Researcher: The target is enterobactin synthase component D from Pseudoduganella namucuonensis: MDDSLASNIADTIIDQHERQLLAGPWRFSQGLSLVFSAKESFFKAAFPLVKRYFDFDGVRMVDIDYAAKRFSLRVAEPLAPELPRGRILTGSFQYDEKSVFTVLAQRPSLS

The starting nanobody, numbered sequentially along the chain, is: EVQLVESGGGLVQAGGSLRLSCVASGITFDFYFTAWYRQPPGNERDWVATIMFSSAYYADSVKGRFTVSRDNAKNTLYLQMNSLEPEDTATYYCWDKKFEIWGQGTLVTVSS

Backbone model:
Amino acid sequence: MDDSLASNIADTIIDQHERQLLAGPWRFSQGLSLVFSAKESFFKAAFPLVKRYFDFDGVRMVDIDYAAKRFSLRVAEPLAPELPRGRILTGSFQYDEKSVFTVLAQRPSLS
Amino acid sequence: EVQLVESGGGLVQAGGSLRLSCVASGITFDFYFTAWYRQPPGNERDWVATIMFSSAYYADSVKGRFTVSRDNAKNTLYLQMNSLEPEDTATYYCWDKKFEIWGQGTLVTVSS
């Protein structure tokens, strides 16, 4: 994701708190790619339970550990009985010079 | 002013196909976070499909039959609808998250 695209779409993907979280060691466009990829991983895993569209504000990035390559998401609204507001899901990430890849560590269907 | 205009609706027999278009006007836009919804006569607006950056997602009722795509060079979002059923009869709308705007809709009628 280039810097111009990242600036144009950032408010679609992240809120003010998530933006502050991305003030770490990475370029903003890399950080935004991480949040986008993490939320996409969440959508793929959660959609079979929710069975309706929910956008990027249904889940929030709340922690990034760059050294351990892990992240945490918090469910921001009740999406399904298995996904109540406040539930934390963790995952891991990998990256190269062009891309960020994420995997959730937990399936939303398991309590 | 940014506007979304849907077209391509019409009358088609069950089993047929249509391709809907949603064209943005006012500024250049890339359709990175956009969706198709439909409103059957006398019913609420239902989600159909979403395109988010590089991925597409579909409601269960249309999965495998409908495909969403975009052509940024033409400033256009598409919905390819195959194997149409009478239950697909609705006014179809495109919606954009960035600008939080709806199109005016295009009517699709599927006859048995």

Modeller: All structures and outcomes here are computed, not measured.

Researcher: What does arginine in place of Met52 do, in the binder's CDR2? The methionine rests against target Phe43 and Phe56.

Modeller: The edit is predicted to be strongly beneficial and gives the working design. Arginine keeps both contacts, forms a salt bridge with target Glu40, and hydrogen-bonds to target Tyr53 and the Phe54 backbone. It probably suits this site because its long stem lies against the rings while its charged tip finds polar partners.

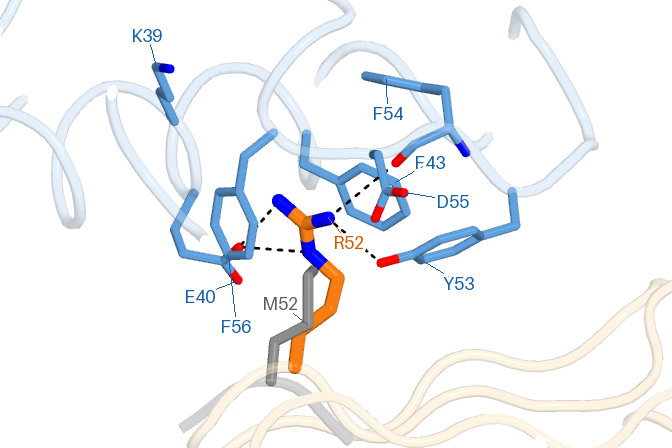
Arginine (orange) in place of Met52 (gray), with target residues including Glu40, Phe43 and Phe56 in blue. The close-ups each come from a single predicted structure, whose polar contacts are dashed; some don't hold up in repeat predictions, and the text doesn't count them.

Researcher: Next come glutamate in place of Thr50, tryptophan in place of Phe53 and leucine in place of Tyr57. On the target, Thr50 touches Tyr53; Phe53 touches Leu5, Ile9 and Phe36; and Tyr57 meets Phe43 and Lys44 and hydrogen-bonds to Glu40.

Modeller: This design ranks far worse and is dropped. The model cannot place it reliably, so there are no new contacts to interpret, and no single edit can be blamed.

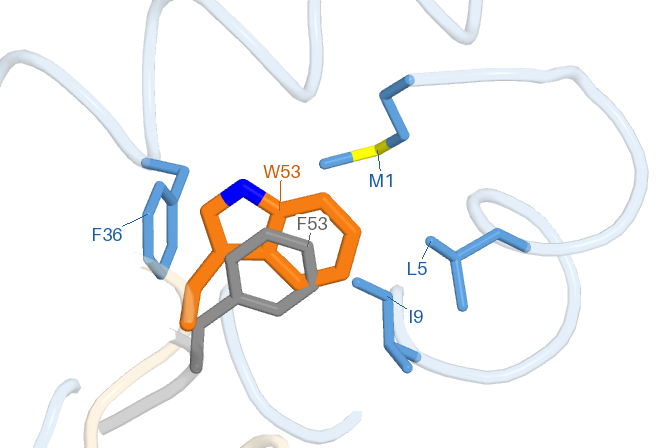
Tryptophan in place of Phe53, with target Leu5, Ile9 and Phe36.

Researcher: What about alanine in place of Asp30, leucine in place of Phe53 and asparagine in place of Ser55? Asp30 has no lasting contact, Phe53 sits as before, and Ser55 grazes target Glu40 and Lys44.

Modeller: The binder is more likely to bind, by the model, and all three carry forward. Leu53 keeps target Ile9 and Phe36, Asn55 hydrogen-bonds to Glu40, and Ala30 makes no steady contact. Binder Phe29 now reaches target Leu5 and Asn8. The smaller leucine may let CDR1 settle closer, though the edits share the credit.

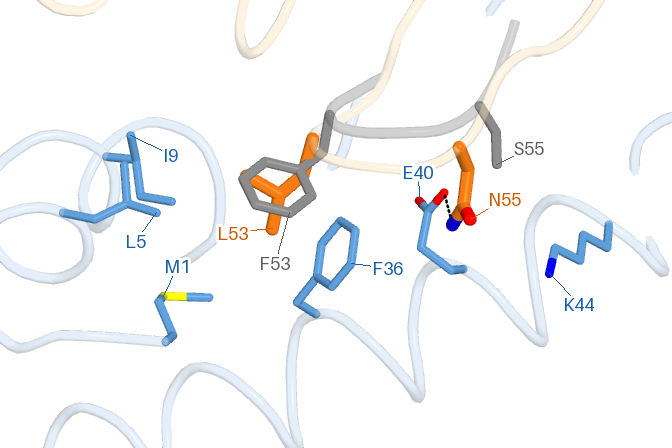
Leucine in place of Phe53 and asparagine in place of Ser55, with target Ile9, Phe36 and Glu40.

Researcher: Then tyrosine in place of Phe29, alanine in place of Thr34 and lysine in place of Glu100? Only Phe29 has steady contacts, with target Leu5 and Asn8.

Modeller: This ranks better and becomes the working design. Tyr29 retains both contacts and hydrogen-bonds to target Ser4, while the other two stay off the interface. Binder Lys97 also gains a hydrogen bond to the target's Thr12 backbone. The added hydroxyl is a plausible cause, but it is not isolated.

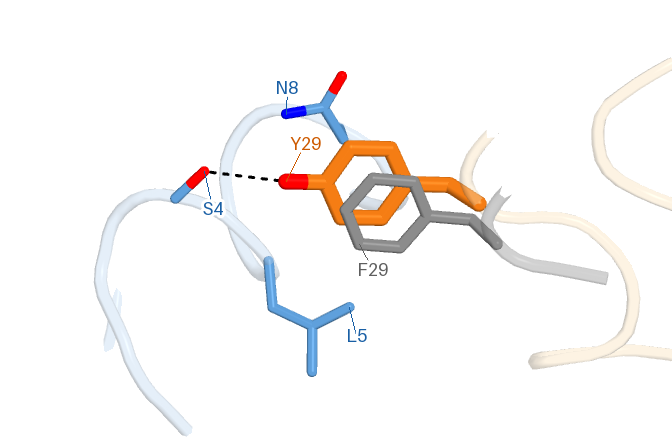
Tyrosine in place of Phe29, with target Ser4, Leu5 and Asn8.

Researcher: How about valine in place of Phe33, glycine in place of Ser54 and asparagine in place of Phe99? Phe33 touches target Thr12, Ile13, Phe36 and Phe56; the others have no consistent partner.

Modeller: The set is predicted to be beneficial and joins the working design. Val33 keeps just Thr12 and Phe56, while Gly54 and Asn99 gain no partners. However, binder Tyr29 adds a hydrogen bond to target Asn8 and a contact with Ile9. Less bulk at 33 may help its neighbours seat, although the other edits could contribute.

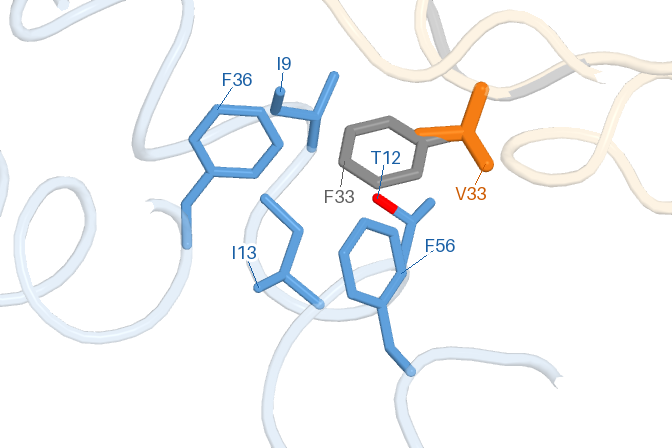
Valine in place of Phe33, with target Thr12, Ile13, Phe36 and Phe56.

Researcher: Now phenylalanine in place of Tyr29, asparagine in place of Arg52 and phenylalanine in place of Tyr58. Tyr29 hydrogen-bonds to target Ser4 and Asn8, Arg52 links target Glu40 with the nearby aromatics, and Tyr58 brushes target Phe47.

Modeller: By the model, this design is much less likely to bind, and it is discarded. Phe29 loses both hydrogen bonds, Asn52 reaches only target Phe56, and Phe58 still just brushes Phe47. Losing so many polar links probably matters, with asparagine too short to do arginine's job.

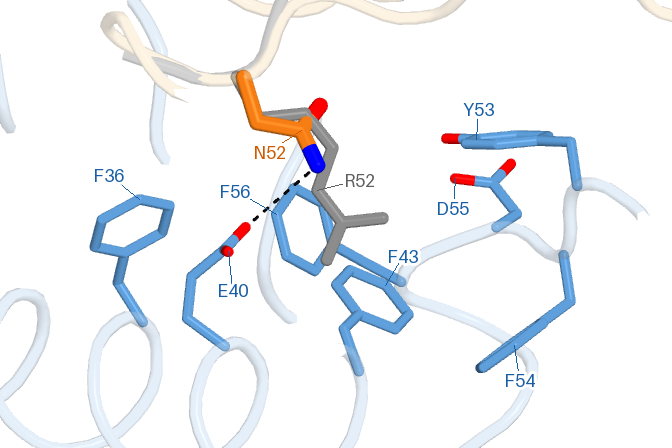
Asparagine in place of Arg52, with target Glu40, Phe43, Tyr53 and Phe56.

Researcher: And valine in place of Tyr57, alone? The tyrosine hydrogen-bonds to target Glu40 and lies against Phe43 and Lys44.

Modeller: It ranks worse, so tyrosine stays. Valine touches target Phe43 and Tyr53 but loses Glu40 and Lys44, and binder Arg52 loses its hydrogen bonds to target Tyr53 and Phe54. The tyrosine seems both to supply a hydroxyl and to help position the arginine.

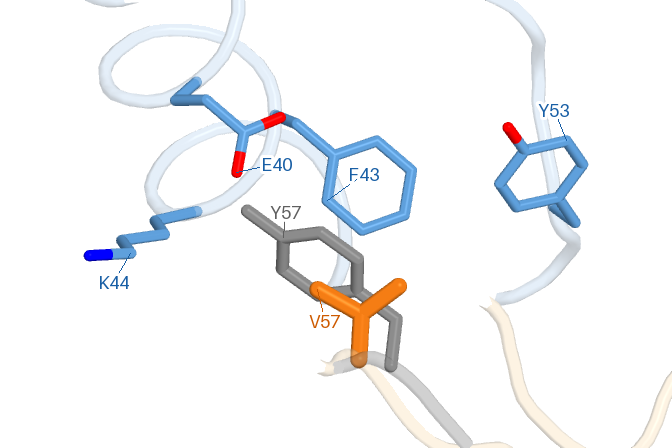
Valine in place of Tyr57, with target Glu40, Phe43, Lys44 and Tyr53.

Researcher: What of leucine in place of Tyr29, isoleucine in place of Val33 and serine in place of Tyr57? On the target, Tyr29 spans Ser4, Leu5, Asn8 and Ile9, Val33 touches Thr12 and Phe56, and Tyr57 covers Glu40, Phe43 and Lys44.

Modeller: The combination is predicted to be strongly deleterious and is set aside. Leu29 keeps only Asn8, Ile33 trades Thr12 for Ile13, and Ser57 keeps only Phe43. Serine's hydroxyl apparently cannot reach Glu40, and losing both rings may explain the fall.

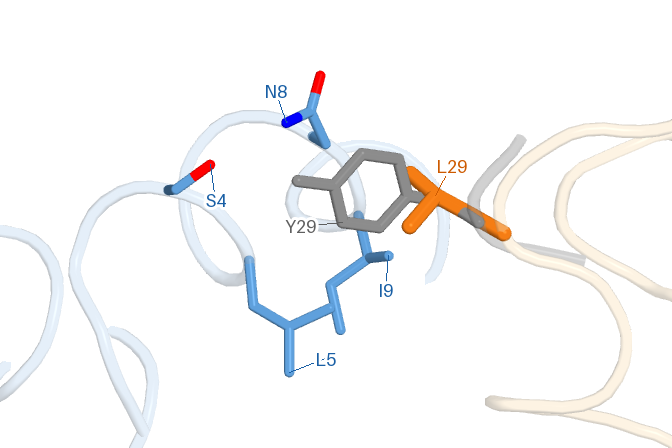
Leucine in place of Tyr29, with target Ser4, Leu5, Asn8 and Ile9.

Researcher: Suppose we take valine in place of Tyr29, arginine in place of Thr50 and aspartate in place of Tyr57. The tyrosines have those same partners, and Thr50 touches target Tyr53.

Modeller: That ranks far worse, leaving the working design unchanged. Arg50 forms a salt bridge with target Glu40, but Asp57 puts a negative charge beside that glutamate, and binder Asn55 loses its hydrogen bond to it. Val29 retains only target Asn8. Repulsion and lost contacts probably outweigh the new bridge.

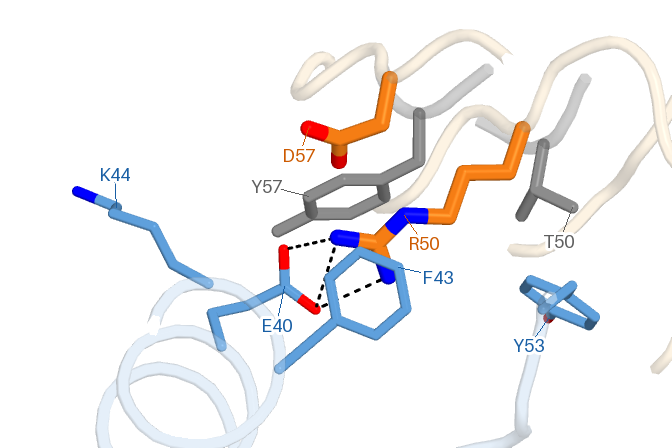
Aspartate in place of Tyr57 and arginine in place of Thr50, with target Glu40, Phe43 and Tyr53.

Researcher: What happens with glutamate in place of Leu53, which nestles against target Ile9 and Phe36?

Modeller: The binder becomes much less likely to bind, by the model, so leucine remains. Glutamate keeps Phe36 but loses Ile9, as does binder Tyr29. Shielding a charge from water is costly, and this greasy patch appears to offer no compensating partner.

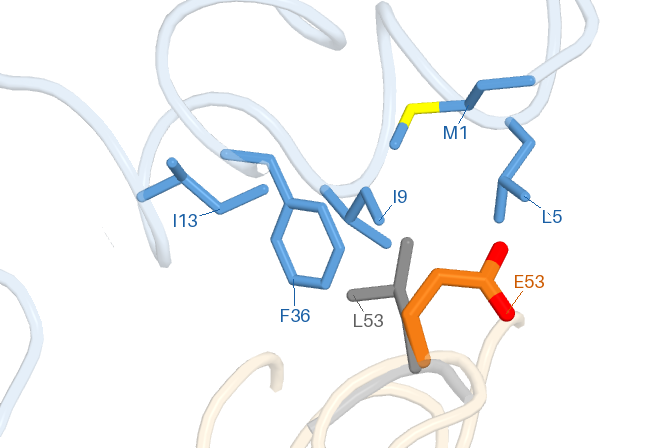
Glutamate in place of Leu53, with target Ile9, Ile13 and Phe36.

Researcher: Next are valine in place of Tyr29, methionine in place of Asn55 and tyrosine in place of Lys97. Tyr29 bonds to target Ser4 and Asn8, and Asn55 to Glu40. Lys97, in CDR3, bonds to the target's Thr12 backbone and forms a salt bridge with Asp55.

Modeller: The predicted effect is strongly deleterious, and none is kept. Val29 has no steady contact, Met55 only skims target Glu40 and Lys44, and Tyr97 leans on target Tyr53 and Asp55. All three sites lose polar bonds, so the cost may be shared.

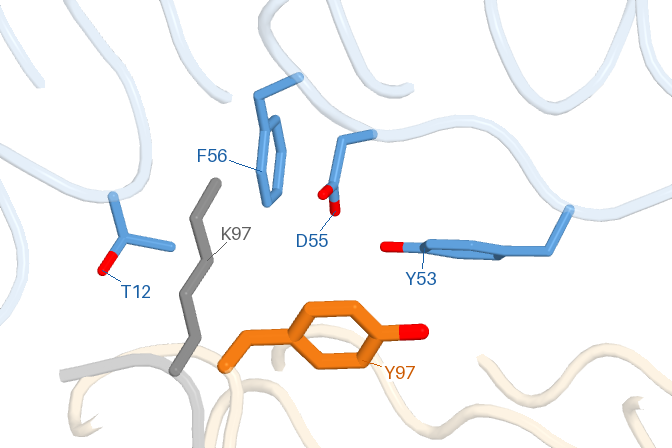
Tyrosine in place of Lys97, with target Thr12, Tyr53 and Asp55.

Researcher: And leucine in place of Lys98, which hydrogen-bonds to the backbone of target Asn8?

Modeller: It ranks far worse, and lysine stays. Leucine touches target Ile9, Thr12, Ile13 and Phe56, but the backbone bond disappears, along with binder Tyr29's bonds to Ser4 and Asn8. The hydrophobic patch may draw the binder into a different pose, sacrificing its polar anchors.

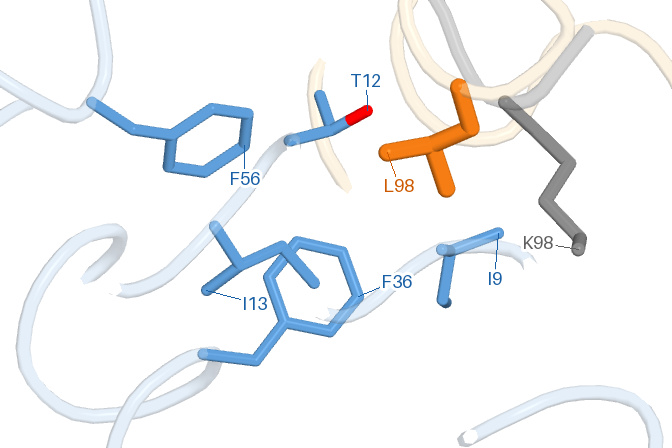
Leucine in place of Lys98, the old binder overlaid on the new pose, with target Ile9, Thr12, Ile13 and Phe56.

Researcher: What about glutamine in place of Lys97, the partner of target Thr12 and Asp55?

Modeller: That is predicted to be neutral, and the working design keeps lysine. Glutamine still touches Thr12 and hydrogen-bonds to Asp55, though a few CDR1 contacts lapse. This suggests that a polar link to Asp55 can serve without a charge.

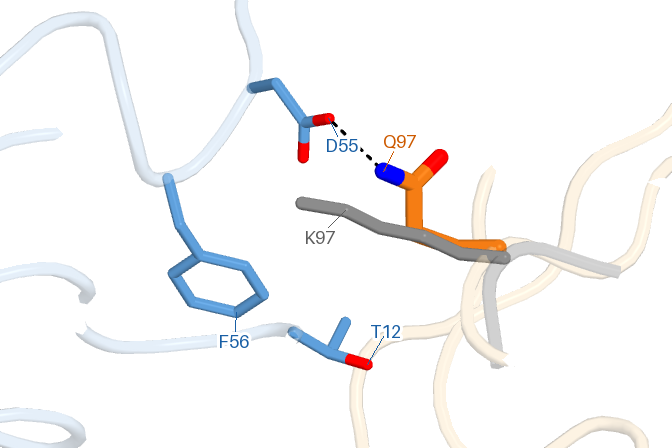
Glutamine in place of Lys97, with target Thr12, Asp55 and Phe56.

Researcher: Consider arginine in place of Tyr32, asparagine in place of Arg52 and proline in place of Leu53. On the target, Tyr32 touches Leu5 and Ile9, Arg52 bridges to Glu40 among the aromatics, and Leu53 touches Ile9 and Phe36.

Modeller: The model makes this design far less likely to bind, and it is dropped. No dependable pose emerges, so contacts cannot explain it. A charge beside hydrophobic residues, the missing arginine at 52 or a constrained backbone could each contribute.

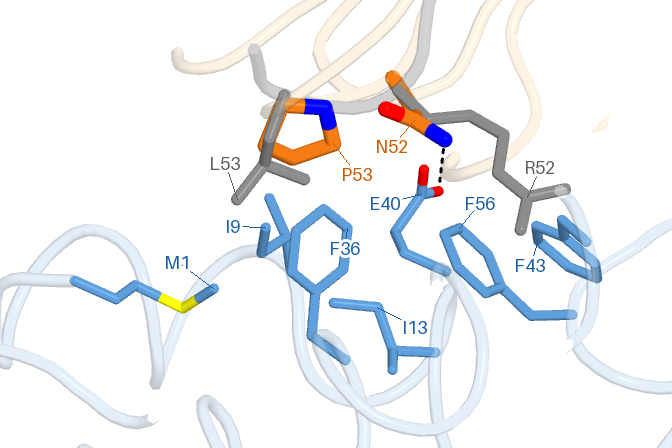
Asparagine in place of Arg52 and proline in place of Leu53, with target Ile9, Phe36, Glu40 and Phe43.

Researcher: Then isoleucine in place of Thr50, tryptophan in place of Arg52 and methionine in place of Leu53? Thr50 touches target Tyr53, and the other two sit as just described.

Modeller: This ranks far worse and is not adopted. Ile50 and Met53 keep their predecessors' partners. Trp52 spreads across target Lys39, Glu40, Phe43, Asp55 and Phe56, but without the salt bridge or hydrogen bonds. Broad contact may not replace that polar network, though the edit at 50 could also be costly.

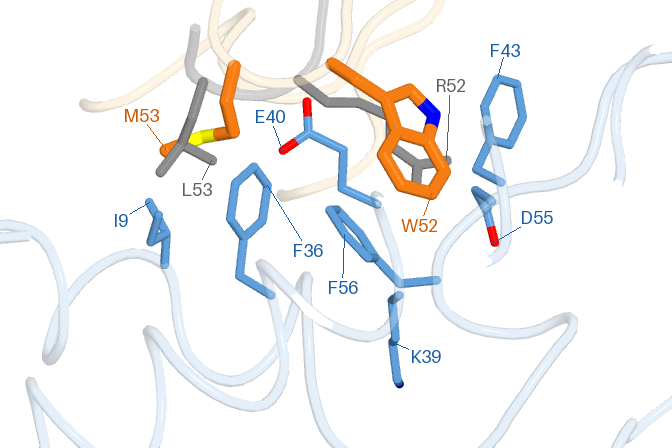
Tryptophan in place of Arg52 and methionine in place of Leu53, with target Phe36, Glu40, Phe43 and Phe56.

Researcher: What does methionine in place of Thr50 do by itself, at that contact with target Tyr53?

Modeller: It is predicted to be strongly deleterious, so threonine remains. Methionine still touches target Tyr53, but binder Arg52 loses its contact and hydrogen bond with that residue. The longer side chain probably crowds the arginine's position.

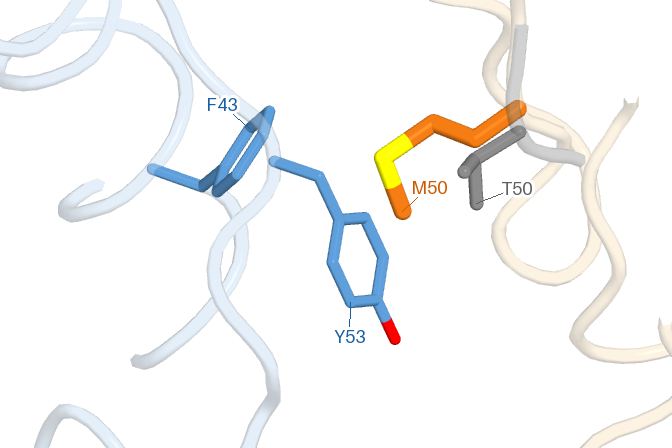
Methionine in place of Thr50, with target Phe43 and Tyr53.

Researcher: How about serine in place of Tyr29, methionine in place of Arg52 and phenylalanine in place of Leu53? On the target, these now hold Ser4 and Asn8, Glu40 and its aromatic neighbours, and Ile9 and Phe36, respectively.

Modeller: The design is much less likely to bind, by the model, and is discarded. Phe53 adds target Ile13 and Phe56, but Ser29 has no steady contact and Met52 makes no polar bonds. Binder Tyr57 also loses Glu40. The result fits the earlier predicted preference for arginine over methionine at 52.

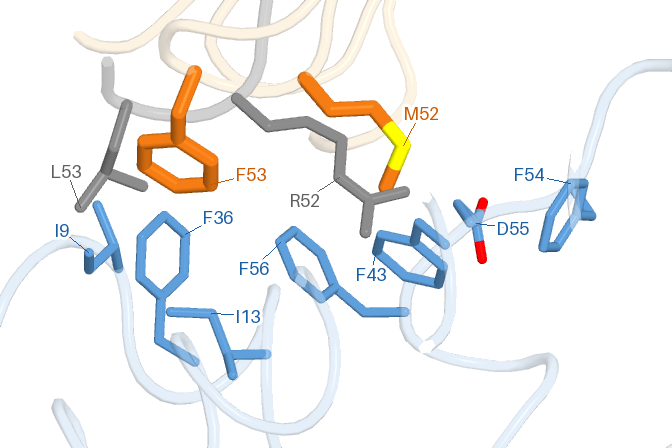
Methionine in place of Arg52 and phenylalanine in place of Leu53, with target Ile9, Phe36, Phe43 and Phe56.

Researcher: And phenylalanine in place of each of Tyr29, Val33 and Asn99? Tyr29 bonds to target Ser4 and Asn8, Val33 touches Thr12 and Phe56, and Asn99 has no steady partner.

Modeller: That ranks worse and is not kept. Phe33 adds target Ile9 and Ile13 and Phe99 stays clear, while Phe29 loses both hydrogen bonds and binder Lys97 loses its backbone bond. Extra bulk apparently fails to make up for them.

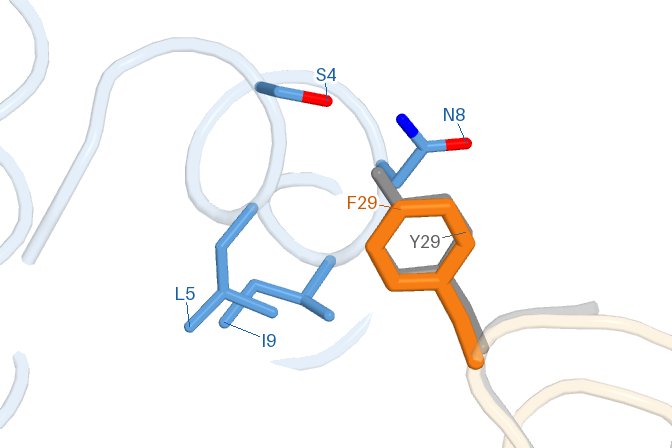
Phenylalanine in place of Tyr29, with target Ser4, Leu5, Asn8 and Ile9.

Researcher: Which design is best overall?

Modeller: The working design completed by Val33, Gly54 and Asn99. It ranks far better than the start, and its predicted interface is confident: EVQLVESGGGLVQAGGSLRLSCVASGITYAFYVAAWYRQPPGNERDWVATIRLGNAYYADSVKGRFTVSRDNAKNTLYLQMNSLEPEDTATYYCWDKKNKIWGQGTLVTVSS

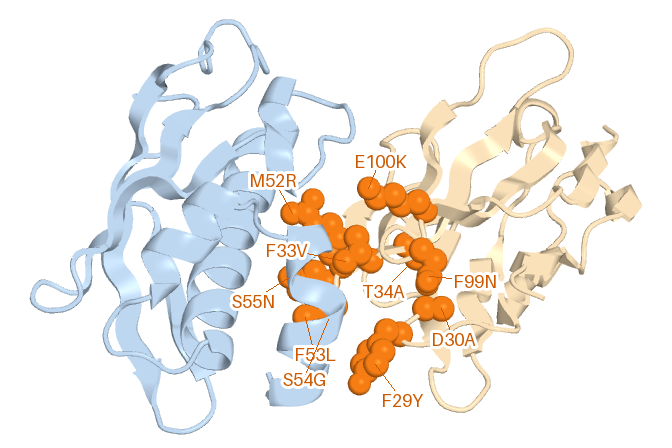
The final complex, with the target pale blue, the binder pale orange and side chains that differ from the start as orange spheres.

Researcher: What does this target want from a binder?

Modeller: The predictions favor polar anchors around a hydrophobic patch. Binder Arg52 has the clearest support, pairing with target Glu40 while lying against Phe43, Tyr53 and Phe56. Beside it, they favor a compact threonine at 50 and tyrosine at 57, with Asn55 also bonding to Glu40. Position 53 suits a hydrophobic residue such as leucine against target Ile9 and Phe36, and binder Tyr32 and framework Trp47 supply further nonpolar contact.

Lys98 is favored for reaching the target's Asn8 backbone, while 97 accepts lysine or glutamine facing target Asp55. Tyr29, bonding to target Ser4 and Asn8, and a small Val33 are also favored, though only on evidence from combined edits. The predictions argue against negative charge at 53 or beside target Glu40, longer side chains at 50, and trading hydrogen bonds for more hydrophobic contact.